# Fitting a nanobody to a DUF2794 domain-containing protein

How does a binder cover a greasy patch while also satisfying the charges and backbone groups around it? This site on a DUF2794 domain-containing protein poses that problem. A helix and a neighboring strand present leucine, isoleucine and aromatic side chains, flanked by arginines and aspartates.

Target sequence: MNLTPEDADPSENRAAARNTAAAPNRVTFDRLELNRILNLYGRMVANGEWRDYSIDFLRDRAVFSVFRRASEVPLYRIEKDPRLARKQGMYSVISATGLILRRGHELERVLLVIAPKPALV

Starting nanobody: EVKLVESGGGLVQPGGSLRLSCAASGFTFRNGAMGWYRQTPGKQRDLVADIIGEVSPKYGDSVKGRFTISRDNTKNTVYLQMNSLKPEDTAVYYCARLFPLDGGAVDYWGQGTQVTVSS

Predicted starting complex, target first:
Amino acid sequence: MNLTPEDADPSENRAAARNTAAAPNRVTFDRLELNRILNLYGRMVANGEWRDYSIDFLRDRAVFSVFRRASEVPLYRIEKDPRLARKQGMYSVISATGLILRRGHELERVLLVIAPKPALV
Amino acid sequence: EVKLVESGGGLVQPGGSLRLSCAASGFTFRNGAMGWYRQTPGKQRDLVADIIGEVSPKYGDSVKGRFTISRDNTKNTVYLQMNSLKPEDTAVYYCARLFPLDGGAVDYWGQGTQVTVSS
């Protein structure tokens, strides 16, 4: 049995199959969600406002953290929490102090709270 | 400081295989967007493959089915397994930290490693 160097479990090596085997269940962003967030990230890097990011897949939520400098407290966390999908929405943006700046059902709308304005920055 | 160091390039016969490695440091590697690009003289760098988190990797059309991108978060390393190599795969291969924007936005580039497929 061959294992890939990634987080393969002992039963197979397909990405979709990772979710059906003994691997722990984790909340993830899908590619469309990640493309949306990374498009914002790229604009903010070009403006000089953000310098690094991290992505964590946890049992109850996925977290995209943005930093002005590596090794500092995140400026913002963009979270996906499916437990909130039937409440105020599963997406949120959280400030460095832990304040929820926006929560909602649509990622694009939630991200507007930290997106650059065309005429005002 | 961000560093991306490619290795594993070389000369190989058509139909052969190579495995490229990219060691990363100076940023938060785990689950981040990484990719492999390639460039022939006089042309732009083209996406070969990208990987982000645990979603399915994306590949350039000319390498689908022959190349496999993978990562090892414990070693901060991205790999490109290249099988069934063709002379058209001859290029300098670059590791990149990227965000998948239209037009191939790239945070940081590696120095590159030469791959030559020739008899």
């Amino acid at each position: 049995m061959n294992l890939t160097p990634e987080d393969a479990d002992p039963s197979e090596n397909r990405a979709a199959a990772r979710n059906t085997a003994a691997a722990p269940n984790r909340v993830t962003f899908d590619r469309l969600e990640l493309n949306r967030i990374l498009n914002l990230y790229g604009r903010m890097v070009a403006n000089g406002e953000w310098r690094d990011y991290s992505i964590d897949f946890l049992r109850d939520r996925a977290v995209f953290s943005v930093f002005r400098r590596a090794s500092e407290v995140p400026l913002y966390r963009i979270e996906k929490d499916p437990r909130l999908a039937r409440k105020q929405g599963m997406y949120s943006v959280i400030s460095a102090t832990g304040l929820i700046l926006r929560r909602g059902h649509e990622l694009e709308r939630v991200l507007l709270v930290i997106a650059p304005k065309p005429a005002l920055v | 400081e961000v560093k991306l160091v490619e290795s594993g390039g070389g000369l190989v016969q058509p139909g052969g295989s190579l495995r490229l490695s990219c060691a990363a440091s100076g940023f938060t590697f785990r689950n981040g967007a990484m990719g492999w690009y390639r460039q022939t003289p006089g042309k732009q760098r083209d996406l070969v493959a990208d990987i982000i988190g645990e979603v399915s990797p994306k590949y350039g059309d000319s390498v689908k089915g022959r190349f496999t991108i993978s990562r090892d978060n414990t070693k901060n390393t991205v790999y490109l397994q290249m099988n069934s190599l063709k002379p058209e795969d001859t290029a300098v291969y670059y590791c990149a930290r990227l965000f998948p924007l239209d037009g191939g936005a790239v945070d940081y580039w590696g120095q590159g490693t030469q791959v030559t497929v020739s008899s």

Every structure here is modeled, and every verdict on binding is a prediction from scoring that model, not a measurement. Residues are numbered sequentially along each chain, not by an antibody scheme. Each design makes one replacement in the parent, the best nanobody up to that point, within the binding loops CDR1, CDR2 or CDR3.

## Design 1: Arg97 to Asn

What happens when binder Arg97, in CDR3, becomes a shorter, neutral asparagine?

Prediction: The design ranks lower than the parent. Arg97 forms a salt bridge with target Asp52, on the strand, whereas the variant cannot be placed reliably on the target. Losing the charge pair is a plausible cause, and arginine stays.

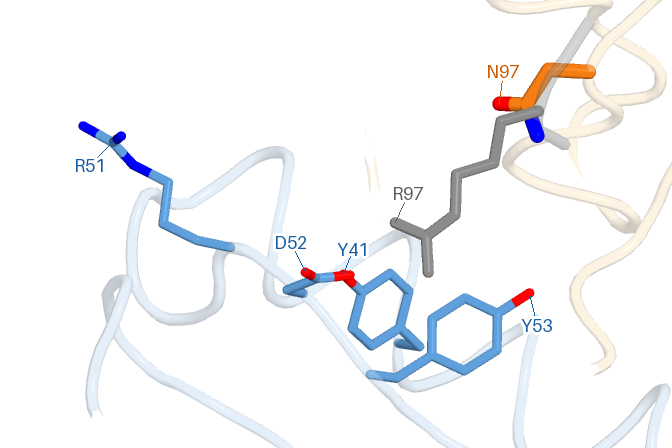
Arg97 to Asn near target Tyr41, Asp52 and Tyr53, with the old side chain gray, the new one orange and target residues blue. Here and below, any dashes link polar atoms that lie close in one sampled model; the discussion ignores those that don't recur across predictions.

## Design 2: Thr28 to Asp

How does an acidic aspartate fare in place of binder Thr28, in CDR1?

Prediction: The calculation strongly disfavors it. The threonine rests against target Ser54 and hydrogen-bonds through its backbone to target Asp52. The variant yields no trustworthy binding geometry, so repulsion between the new carboxylate and Asp52 is only an inference. The parent is kept.

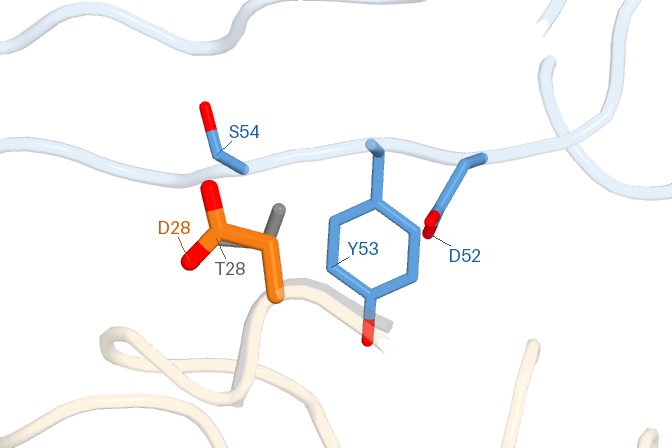
Binder Thr28 to Asp beside target Asp52, Tyr53 and Ser54.

## Design 3: Pro100 to Thr

What follows from exchanging the rigid ring of binder Pro100, in CDR3, for threonine?

Prediction: This design scores above the parent and takes its place. Proline lies against target Leu38 on the helix, while threonine only grazes target Asn39. Nearby, binder Leu101 gains contact with target Arg31, and binder Asp102 forms a salt bridge with that arginine, although binder Asn31 loses contact with target Phe57. Removing proline's backbone constraint may let its neighbors settle into better positions.

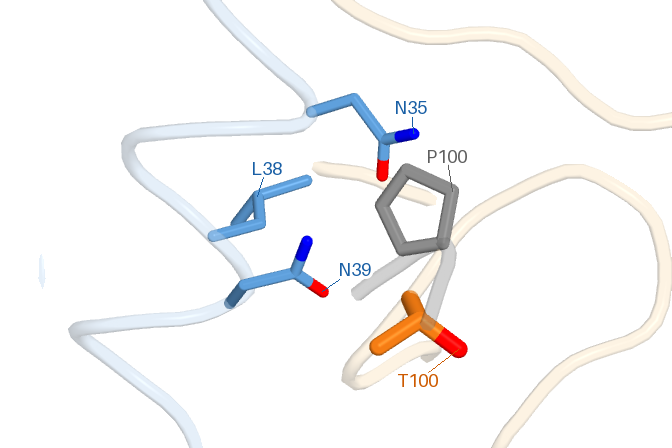
Pro100 to Thr with target Asn35, Leu38 and Asn39.

## Design 4: Leu101 to Phe

How does the helix receive phenylalanine in place of binder Leu101?

Prediction: The replacement is far inferior by the score and is dropped. Leucine touches target Arg31 and Leu38, but phenylalanine keeps only Leu38. Binder Asp102 also loses its salt bridge, and binder Phe99 its contact with target Val45. The broad, flat ring seems to unsettle the surrounding loop.

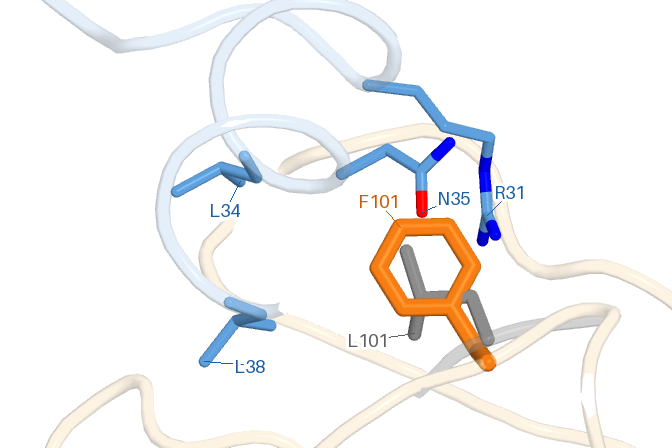
Leu101 to Phe among target Arg31, Leu34, Asn35 and Leu38.

## Design 5: Arg97 to Val

What if binder Arg97 becomes a small, nonpolar valine?

Prediction: Valine ranks much lower, so the parent stands. Here arginine both pairs with target Asp52 and leans on target Tyr53; with valine, the model finds no dependable placement. Asparagine and valine both lack arginine's reach and positive charge, which suggests that these properties matter.

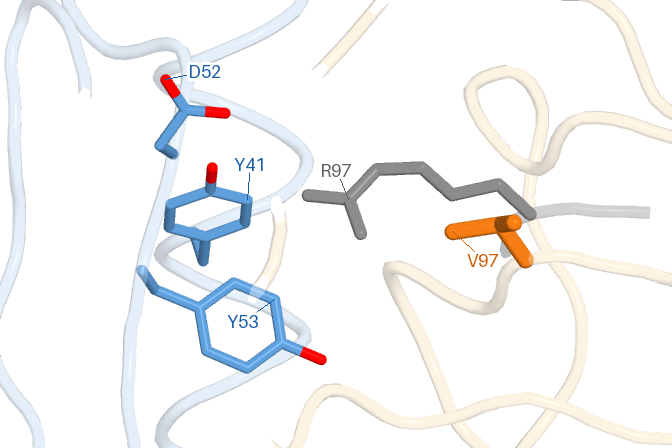
Arg97 to Val near target Tyr41, Asp52 and Tyr53.

## Design 6: Glu54 to Leu

What is the effect of trading binder Glu54, in CDR2, for hydrophobic leucine?

Prediction: The design scores below the parent and is set aside. Leucine preserves glutamate's contact with target Phe57 and adds target Thr28. Binder Arg30 and Asn31 gain contacts along the strand, while binder Arg97 loses target Tyr53. These changes do not clearly explain the decline.

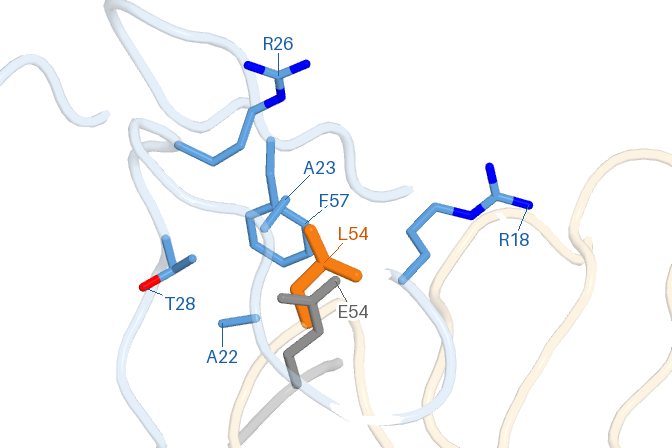
Glu54 to Leu with nearby target residues, including Arg26, Thr28 and Phe57.

## Design 7: Ala33 to Phe

What happens when binder Ala33, in CDR1, grows into phenylalanine?

Prediction: It is heavily disfavored by the calculation, and alanine remains. Either residue makes a backbone hydrogen bond to target Tyr53, so the ring adds no contact of its own. In CDR3, binder Leu101 picks up target Leu34, but binder Phe99 parts from target Val45 and binder Asp102 from target Arg31. The added bulk may displace that loop.

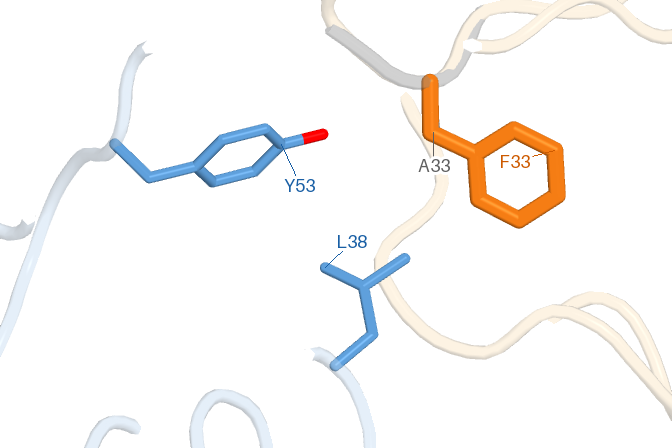
Ala33 to Phe near target Leu38 and Tyr53, with the old binder overlaid on the new pose.

## Design 8: Arg30 to Lys

Does it matter if binder Arg30, in CDR1, becomes lysine?

Prediction: The two rank about level, and the parent keeps arginine. Both form a salt bridge with target Asp56, suggesting that either long, positive side chain can serve here.

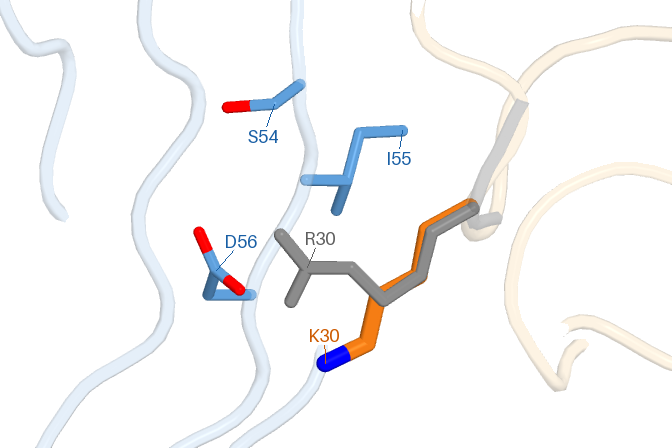
Arg30 to Lys alongside target Ser54, Ile55 and Asp56.

## Design 9: Asp102 to Gln

How does neutral glutamine compare with binder Asp102, in CDR3?

Prediction: Glutamine is inferior by the score and is not retained. It lies against target Asn35 but gives up aspartate's salt bridge to target Arg31. The neutral contact apparently does not repay the lost attraction.

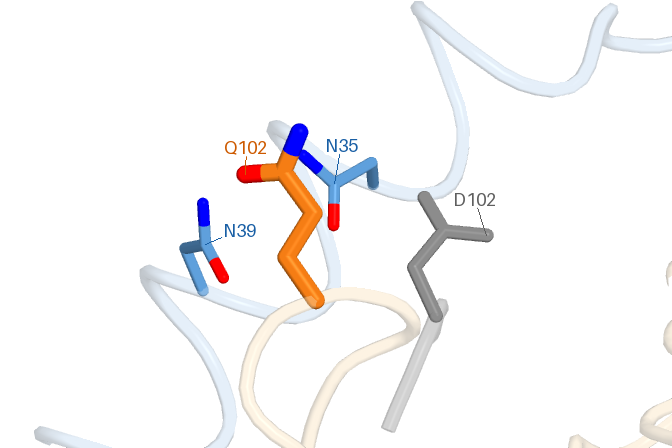
Asp102 to Gln near target Asn35 and Asn39, with the old binder overlaid on the new pose.

## Design 10: Thr100 to Gly

What comes of removing the side chain of binder Thr100, leaving glycine?

Prediction: The calculation favors this design, which becomes the parent. Threonine brushes target Asn39, and glycine only skims that residue and target Asn35. Binder Ala33 gains contact with target Leu38, while binder Asn31 stops packing against target Ile55 and binder Ser56 loses its backbone hydrogen bond to target Arg31. The contacts give no clear reason, but the progression from proline to threonine to glycine fits a benefit from backbone freedom.

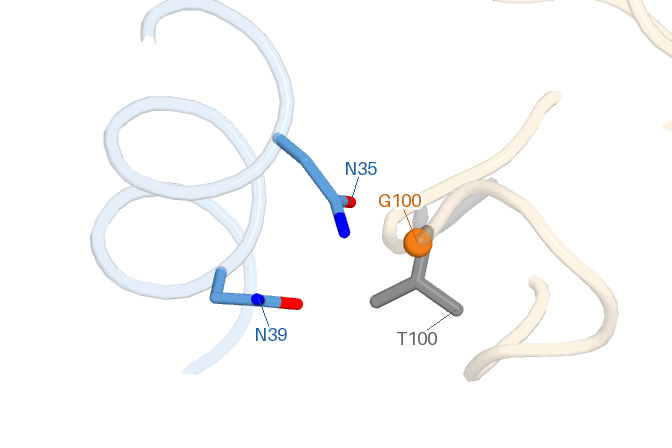
Thr100 to Gly beside target Asn35 and Asn39.

## Design 11: Phe99 to Leu

How does leucine fare in place of aromatic binder Phe99, in CDR3?

Prediction: Leucine ranks higher and is carried forward with Gly100. It still covers target Tyr41 and Gly42, though it does not reach target Val45 as the ring does. Binder Asn31 again nestles against target Ile55 and Phe57. Against that, binder Ala33 leaves target Leu38, and binder Lys58 approaches the similarly charged target Arg31. A smaller side chain on the helix may allow better seating along the strand.

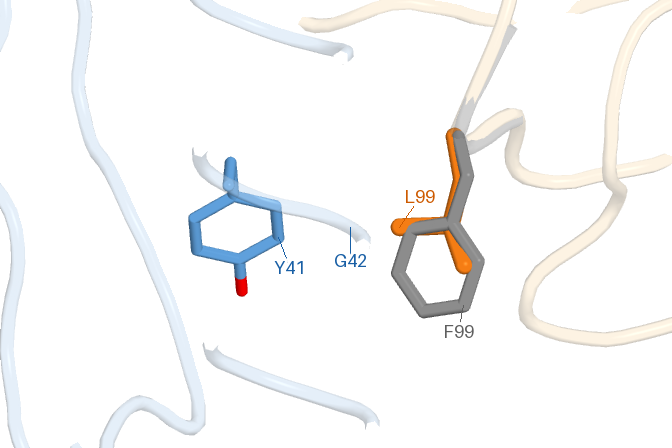
Phe99 to Leu at target Tyr41 and Gly42, with the old binder overlaid on the new pose.

## Design 12: Gly53 to Ser

What happens when binder Gly53, in CDR2, acquires serine's small polar side chain?

Prediction: The design scores far below the parent, which is retained. Glycine hardly meets target Phe57, whereas serine presses against it and the nanobody shifts. Binder Ser56 regains its hydrogen bond to target Arg31, but binder Glu54 loses target Phe57 and binder Val55 loses target Asp30. The loop may need glycine's small size or unusual backbone angles.

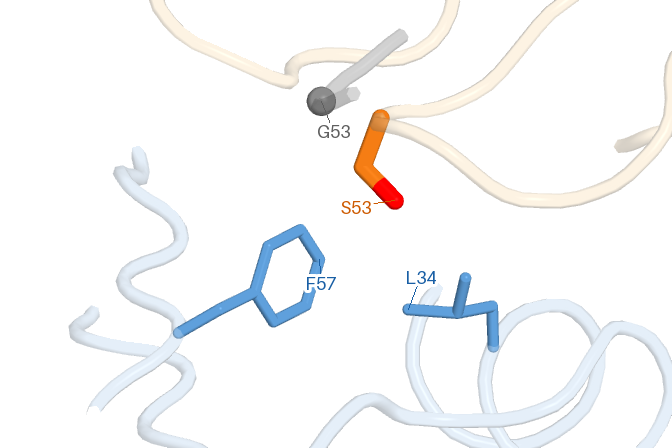
Gly53 to Ser near target Leu34 and Phe57.

## Design 13: Phe27 to Arg

What does arginine do in place of binder Phe27, in CDR1?

Prediction: It ranks far lower, and phenylalanine stays. Phenylalanine makes only glancing contact with target Asp52. Arginine forms a salt bridge there, touches target Ala70 and hydrogen-bonds to its backbone. However, binder Thr28 loses its hydrogen bonding to target Asp52 and its contact with target Ser54. The new charge pair appears to displace a more valuable arrangement, and losing the ring may also alter the loop's shape.

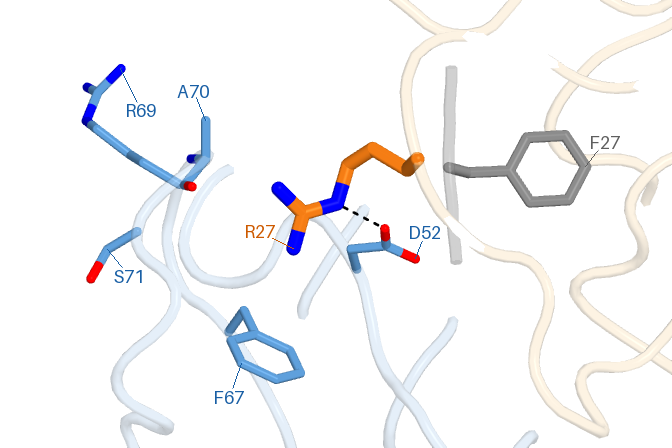
Phe27 to Arg with target Asp52, Phe67, Arg69 and Ala70.

## Design 14: Asn31 to Ile

How does nonpolar isoleucine compare with binder Asn31, in CDR1?

Prediction: The calculation disfavors it by a wide margin, leaving the parent unchanged. Asparagine hydrogen-bonds to the backbone of target Ile55 and fits against that residue and target Phe57. Isoleucine holds no consistent contact, and the nanobody moves, separating binder Thr28 from target Ser54 and binder Ile52 from target Leu38. Despite its hydrophobic neighbors, this position probably needs a side chain that can hydrogen-bond to the strand.

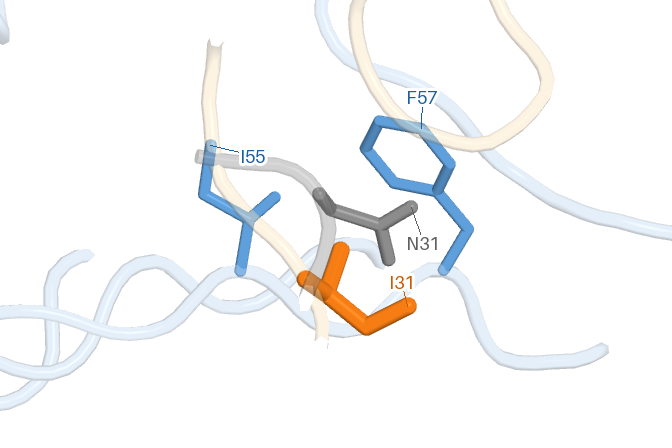
Asn31 to Ile beside target Ile55 and Phe57.

## Design 15: Gly53 to Leu

What if binder Gly53 becomes hydrophobic leucine?

Prediction: This design is much inferior by the score and is dropped. Leucine reaches target Ile55 and Phe57, but binder Ile52 loses target Leu38 and binder Glu54 loses target Phe57. Easing the like-charge approach of binder Lys58 to target Arg31 does not compensate. Since serine also fares badly, space or backbone shape likely matters more than polarity.

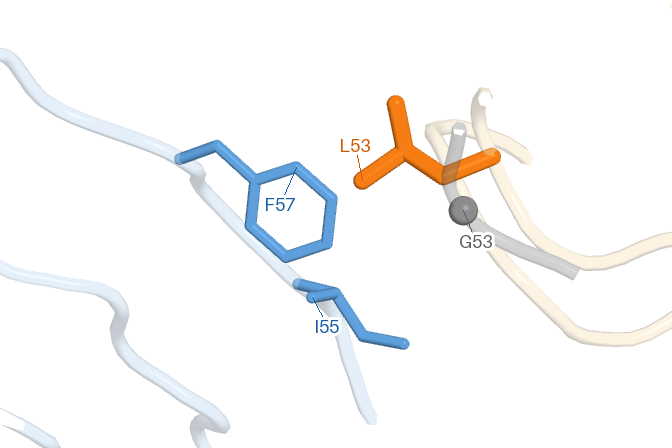
Gly53 to Leu near target Ile55 and Phe57.

## Design 16: Leu101 to Tyr

How does tyrosine, a ring with a hydroxyl, fare in place of binder Leu101?

Prediction: Tyrosine scores far below leucine, which is kept. Leucine fits against target Arg31, Asn35 and Leu38, with a backbone hydrogen bond to Asn35. Tyrosine only brushes the latter two, and binder Lys58 leaves target Arg31 as binder Ser56 bonds to it. Together with the phenylalanine result, this suggests that aromatic rings fit this part of the helix poorly.

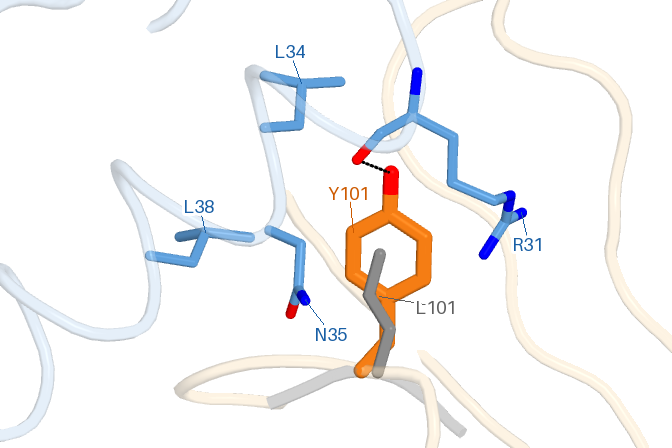
Leu101 to Tyr among target Arg31, Leu34, Asn35 and Leu38.

## What this target wants from a binder

Design 11 is the best overall. It carries Phe99 to Leu and Pro100 to Gly, ranks far higher than the start and has a confidently predicted interface.

Final nanobody: EVKLVESGGGLVQPGGSLRLSCAASGFTFRNGAMGWYRQTPGKQRDLVADIIGEVSPKYGDSVKGRFTISRDNTKNTVYLQMNSLKPEDTAVYYCARLLGLDGGAVDYWGQGTQVTVSS

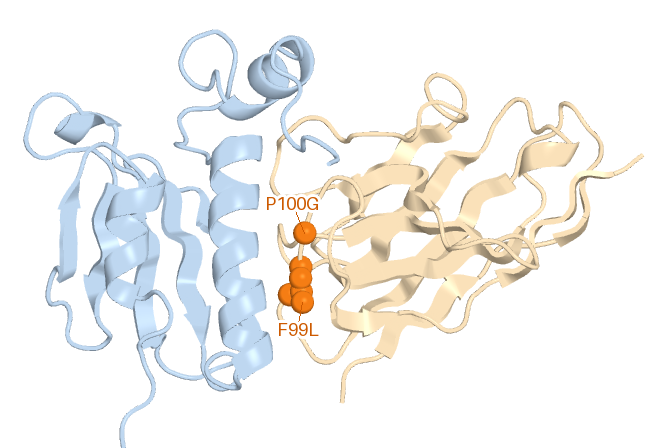
The final complex, with the target pale blue, the binder pale orange and side chains that differ from the start as orange spheres.

Along the target strand, the predictions favor precise polar partners. Binder Thr28 and Arg97 engage target Asp52, binder Asn31 bonds to the backbone of target Ile55, and arginine or lysine at binder position 30 pairs with target Asp56.

On the helix, they favor leucines at binder positions 99 and 101, a flexible glycine between them, and binder Asp102 opposite target Arg31. In CDR2, they prefer Glu54 to leucine; in the final model it meets target Arg26 and Phe57. Binder Asp50 also pairs with target Arg31, and binder Ile52 and Val55 supply packing, though no replacement tests these positions.

The predictions argue against enlarging binder Gly53, placing aromatic rings at binder positions 33 or 101, putting an acid at 28 or arginine at 27, and removing the amide at 31 or the charges at 97 and 102. In these models, a new contact seldom pays when it disturbs those that neighboring residues already make.